Reshaping a nanobody against Anaplasma CutA

The surface this nanobody covers on CutA, the periplasmic divalent cation tolerance protein of Anaplasma, runs from the end of a helix through a loop to neighbouring strands bearing aromatic side chains. All structures and binding outcomes here are computed, and none has been measured.

The target sequence is: MEDGLSVVYATFPDYDTAYKIGSSLLRDGVVACVNIFCNVTSMYMWDEEMHTGEECVAVMKTVKSLGEEAINRILEQHPYDIPALFSVDAERCSPAFLEWVALRTGAAVPPEKPIDKP

The starting nanobody is: QVQLQESGGGLVQAGGSLRLSCAASGHTLSRYNMGWFRQAPGKEREFVGAILWNRDYTSYADSVKDRFTISRDNAKNTVYLEMNNLKPEDTAVYYCAALRPGPNKLPEELEPAYWGQGTQVTVSS

Numbering is sequential along each chain, without antibody-specific conventions. The binder initially lays CDR2 against target residues L75 to Y80, while CDR1 and CDR3 meet target D81, and CDR3 extends to Y44 and W46. Changes are always to the binder, and each candidate is built on and compared with the incumbent, the best design so far.

The first candidate combines R55I and G102Y. In CDR2, R55 hydrogen bonds to the target backbone at L75, H78 and Y80; in CDR3, the backbone of G102 bonds to target D81. Predicted binding deteriorates sharply, and no reliable pose emerges. Isoleucine cannot donate arginine's hydrogen bonds, a plausible cost, though the tyrosine may also contribute.

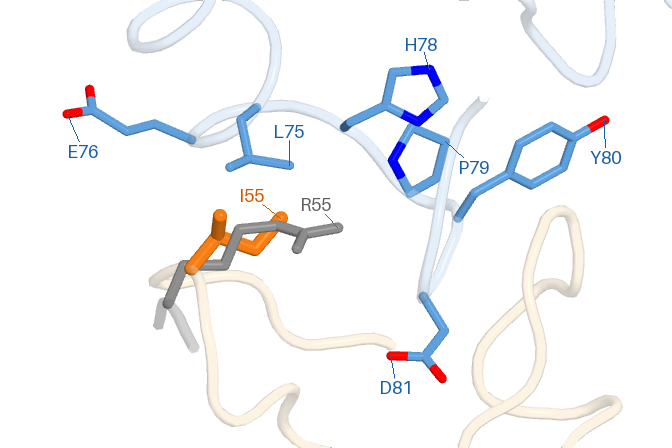
R55I, laid onto the earlier design's pose, near target L75, H78 and Y80, with the old side chain gray, the new one orange and target residues blue. These views use one predicted model apiece and draw its polar contacts as dashes; some don't hold up in repeat predictions, and the text doesn't count them.

Next come G102L and N104L. Beside the G102 bond to D81, N104 rests against target Y44 and Y80 and pairs its backbone with I82. Modelled binding falls far below the incumbent's. The complex is too uncertain to interpret, but greasier side chains may suit this partly polar patch poorly.

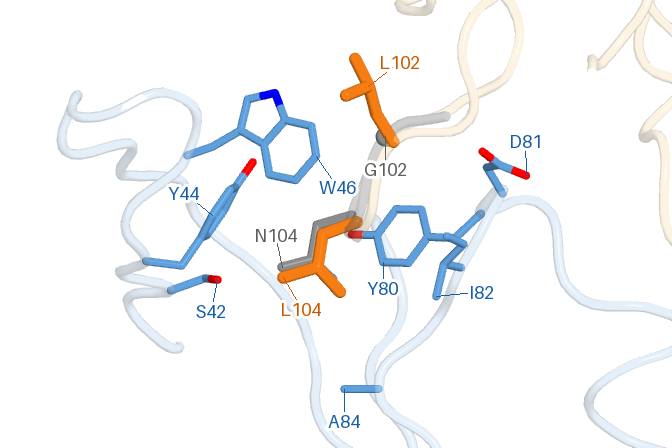
N104L and G102L near target Y44, Y80, D81 and I82.

P101K and N104V alter a CDR3 proline that only grazes target W46, D81 and I82, along with that same asparagine. The pair makes for a worse predicted binder, with no dependable placement. Valine's branching might strain the backbone pairing at 104.

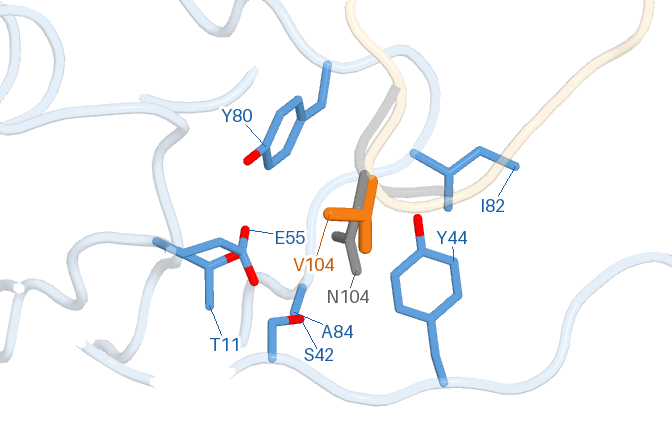
N104V near target Y44, Y80 and I82.

G102S comes with L106V, which shortens a CDR3 leucine lying against target P13, P79 and Y80. The computed result is a loss relative to the incumbent. S102 keeps the D81 bond and meets W46, as does binder R100, but K105 leaves W46 and V106 no longer reaches P79. Whether those losses explain the result is unclear.

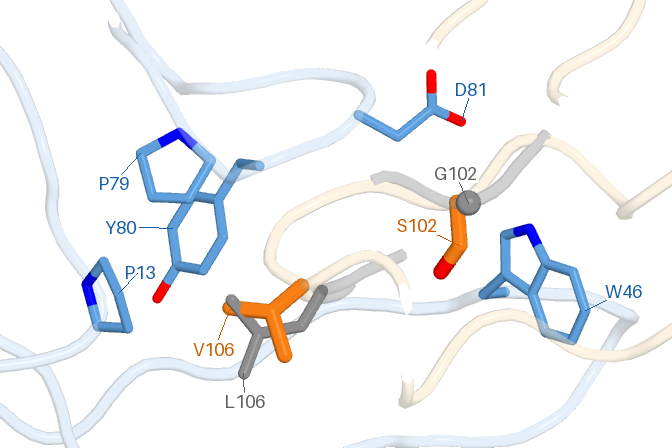
L106V and G102S near target P13, W46, P79, Y80 and D81.

P101K is now paired with K105R, where the lysine leans on target W46 and pairs its backbone with D81. The prediction shows no net effect, so the incumbent stays. R105 retains those contacts and bonds to H51, while the K101 backbone bonds to W46. Extra hydrogen bonds need not pay, and lysine's acceptability here casts suspicion on the earlier N104V.

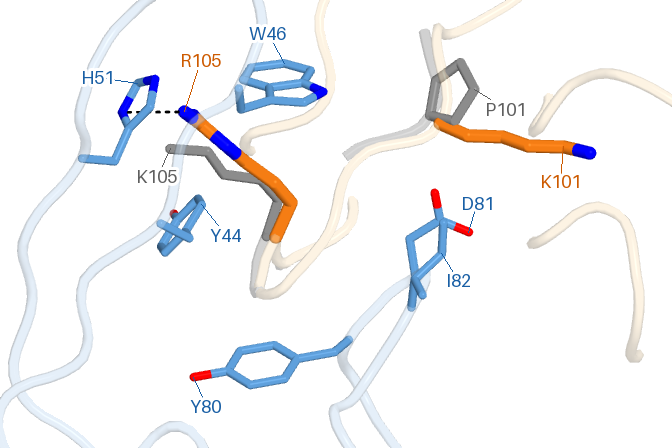
K105R and P101K near target W46, H51 and D81.

L52N changes a CDR2 leucine that skims target H78 through D81, and L110F enlarges a CDR3 leucine resting against D81. Together they greatly weaken predicted binding. With no trustworthy pose, I can only suggest that these positions fit leucine's size and nonpolar character.

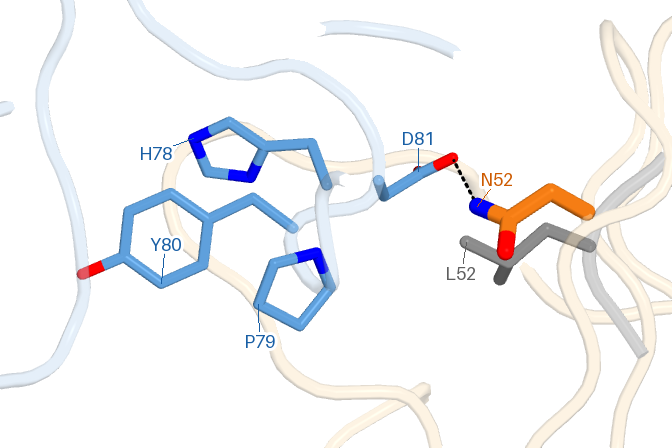
L52N near target H78, P79, Y80 and D81.

N54D adds a charge at a CDR2 position with no consistent target contact, and L106G removes the side chain lying against P13, P79 and Y80. Modelled binding drops steeply, and the binder finds no settled position. A new acid near an acidic target could be responsible, as could the altered loop.

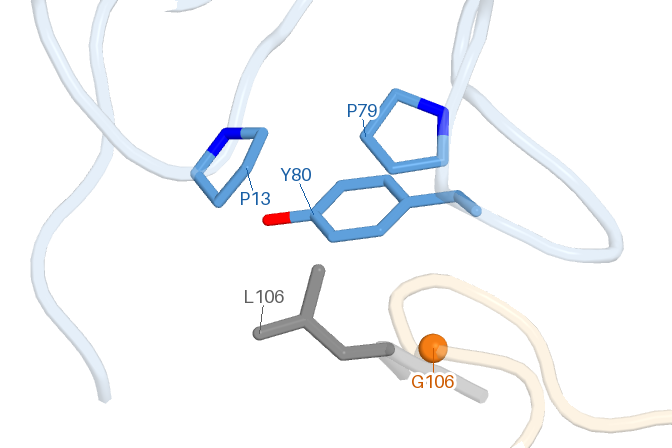
L106G near target P13, P79 and Y80.

N33S and G102R change two residues that hydrogen bond to target D81, through the CDR1 asparagine and the glycine backbone. Predicted binding improves, and this becomes the incumbent. Both bonds survive, while R102 lies against W46 and bonds to Y44 and H51. Binder R100 now meets W46 and forms a salt bridge with D47, although N104 leaves Y44 and K105 leaves W46. Arginine's flat, charged tip suits aromatic surroundings, but the serine may share the credit.

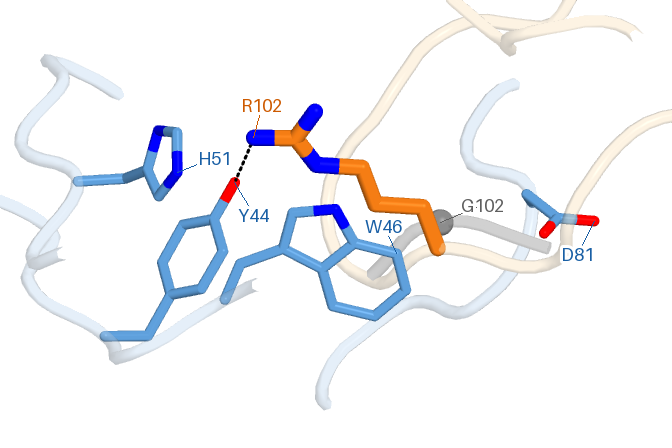
G102R near target Y44, W46, H51 and D81.

L106G returns with P107G, exchanging the leucine against P13, P79 and Y80 and a proline that just brushes P79. This makes for a better predicted binder, and both glycines are carried forward. Neither contributes much contact, and N104 loses its backbone pairing with I82. However, binder L52 settles against P79, W53 bonds to the D81 backbone, and the P101 backbone bonds to W46. Flexibility probably lets other residues seat better; evidently the effect of L106G depends on context.

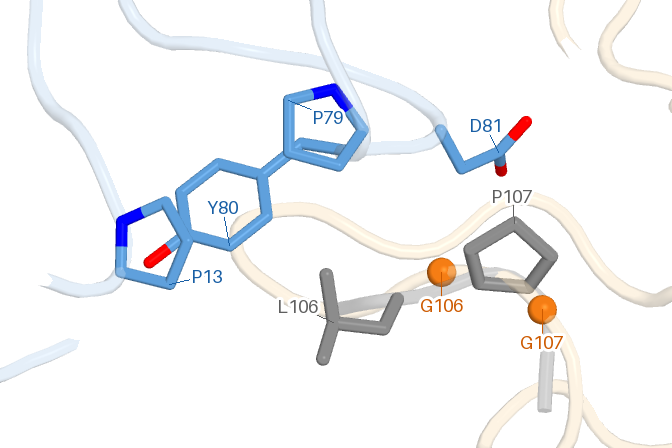
L106G and P107G near target P13, P79, Y80 and D81.

W53R and N104H follow. The CDR2 tryptophan bonds to the target's D81 backbone, and the asparagine by now bonds to S42 and E55 while touching Y44 and Y80. The computed result is a gain, giving a new incumbent. R53 forms a salt bridge with D81 and rests on I82. H104 fits against Y44, E55 and Y80, keeping the E55 bond. Charge pairing and a polar ring among tyrosines both make sense, though their contributions cannot be separated.

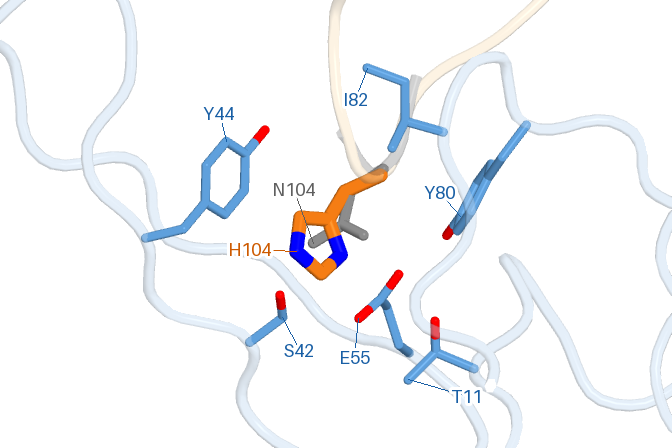
N104H near target S42, Y44, E55 and Y80.

R53W reverses the change that bridges to target D81, while P103D replaces a CDR3 proline lying against Y44 and W46. What follows is severe impairment of predicted binding. W53 hardly reaches D81, D103 leaves the aromatics, and P101 loses its W46 bond. Tryptophan served in earlier incumbents, so the lost salt bridge is probably compounded by an acid placed near D81.

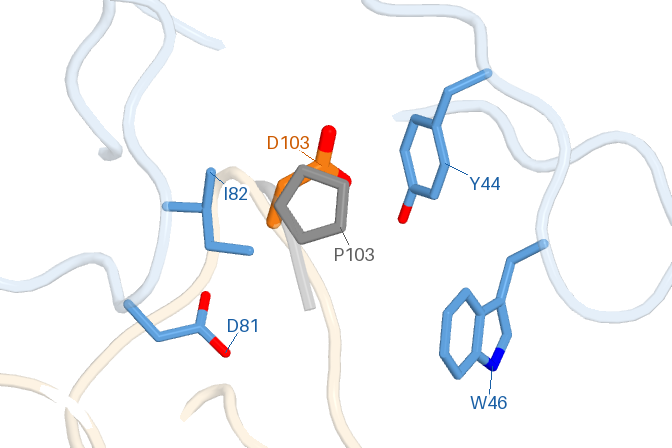
P103D near target Y44, W46, D81 and I82.

Y57W enlarges the CDR2 ring covering target Q77, H78 and P79, and P103A trims the proline against Y44 and W46. Together they weaken modelled binding. W57 covers the same residues, but A103 loses both aromatics. The P101 bond to W46 and the R102 bond to Y44 disappear, and binder E111 approaches the like-charged D47. This suggests that P103 helps organize CDR3.

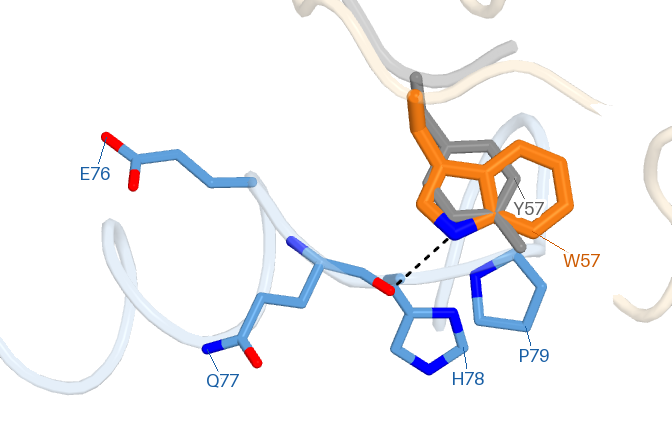
Y57W near target Q77, H78 and P79.

S33Y and R102Y put tyrosines in place of the serine bonded to target D81 and the arginine engaging Y44, W46 and D81. Predicted binding deteriorates heavily, leaving no credible pose. Crowding at 33 is possible, and both candidates with tyrosine at 102 have fared badly, though each carries another change.

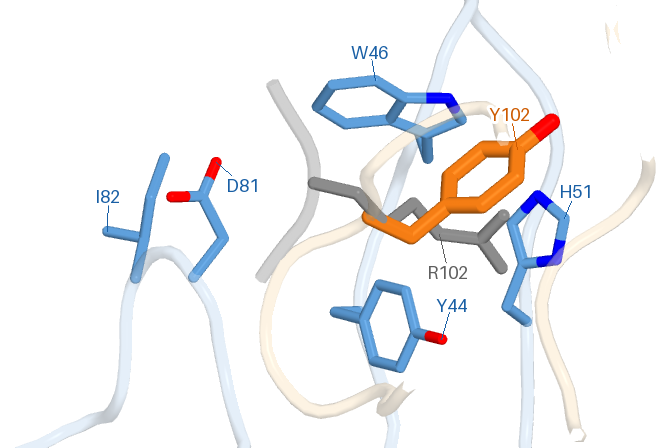
R102Y near target Y44, W46 and D81.

L52K and Y57L alter the leucine now against target P79, Y80 and D81 and the tyrosine over Q77 to P79. Computed binding is much poorer. K52 bonds to the backbone at L75, H78 and Y80, while binder R55 loses its bonds to L75 and Y80. L57 misses P79, and R53 leaves I82. The lysine seems to displace arginine from an already occupied site.

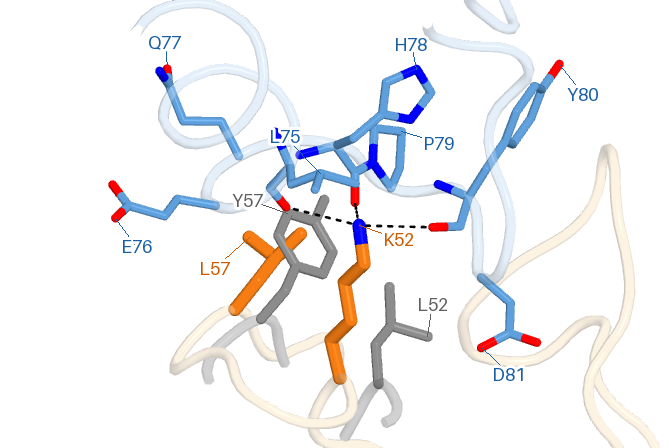
L52K and Y57L near target L75, Q77, H78, P79 and Y80.

R100S and L110S shorten the arginine engaging target W46 and D47 and the leucine against D81. The pair makes for a far worse predicted binder, which cannot be placed with confidence. Serine can supply neither the salt bridge nor the nonpolar bulk, and either loss might matter.

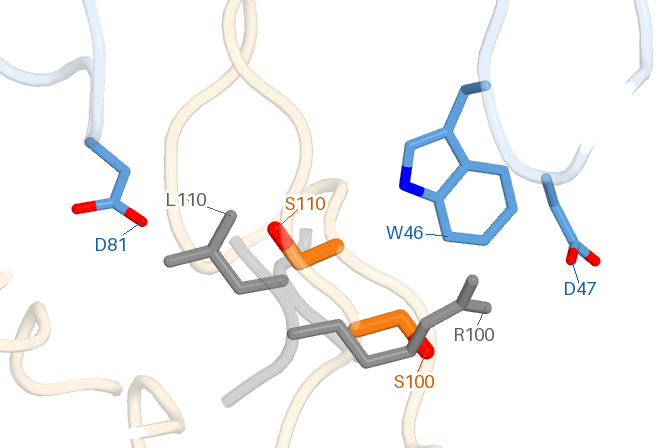
R100S and L110S near target W46, D47 and D81.

P101V and L110Y change the proline whose backbone bonds to target W46 and, again, the leucine against D81. The modelled result is a large loss, with no convincing pose. Every replacement at 110 accompanies a steep decline, hinting at a snug fit, although none is tested alone.

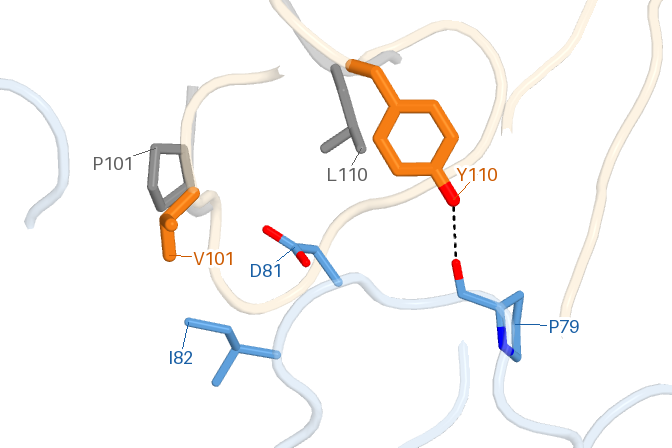
P101V and L110Y near target P79, D81 and I82.

H104G removes the ring nestled against target Y44, E55 and Y80, while G107P restores proline where glycine scarcely touches P79. Predicted binding is impaired. G104 pairs its backbone with I82 but gives up the ring's contacts, P103 shifts from Y44 toward I82, and P101 loses its W46 bond. P107 adds no real contact. Lost packing and renewed stiffness could both contribute.

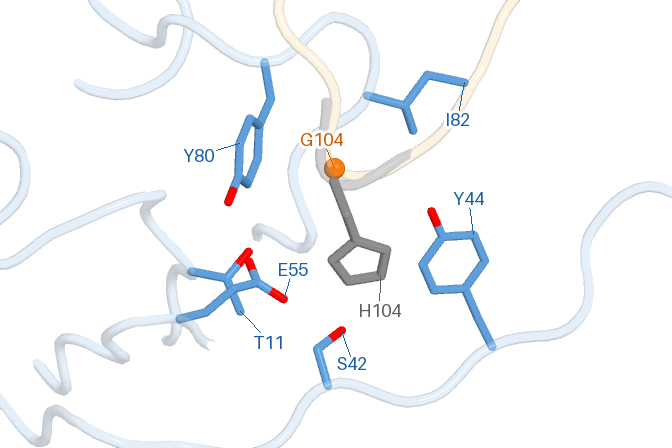
H104G near target Y44, E55, Y80 and I82.

The best design overall carries N33S, W53R, G102R, N104H, L106G and P107G. It is predicted to bind far better than the start, with moderate confidence in the modelled interface.

Its sequence is: QVQLQESGGGLVQAGGSLRLSCAASGHTLSRYSMGWFRQAPGKEREFVGAILRNRDYTSYADSVKDRFTISRDNAKNTVYLEMNNLKPEDTAVYYCAALRPRPHKGGEELEPAYWGQGTQVTVSS

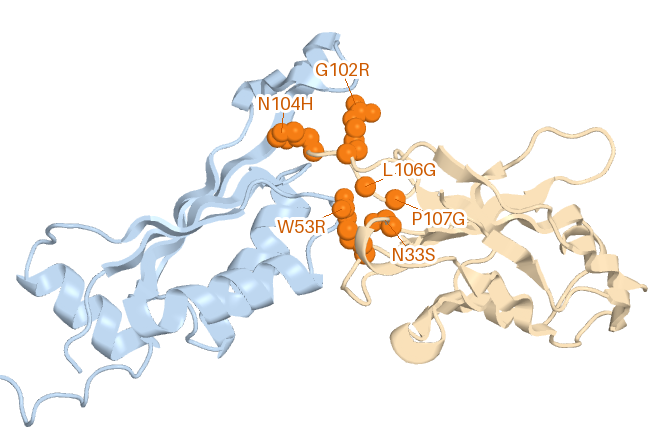
The whole final complex, with the target pale blue, the binder pale orange and side chains that differ from the start as orange spheres.

The predictions favor a binder that surrounds target D81, with a small hydrogen bonding side chain at 33, arginine at 53, backbone bonds from 102 and 105, and leucines at 52 and 110. At the helix end, they favor R55 bonding to the target backbone and Y57 covering Q77 to P79. The aromatic patch suits arginines at 100 and 102 against W46, with R100 reaching D47, prolines at 101 and 103, and a polar ring at 104 among Y44, E55 and Y80. Glycines at 106 and 107 appear useful together. Because the changes come in pairs, the cautions are inferences: avoid added acids at 54 and 103, aromatics at 33, 102 and 110, aliphatic side chains at 104, and a lysine at 52 competing with R55.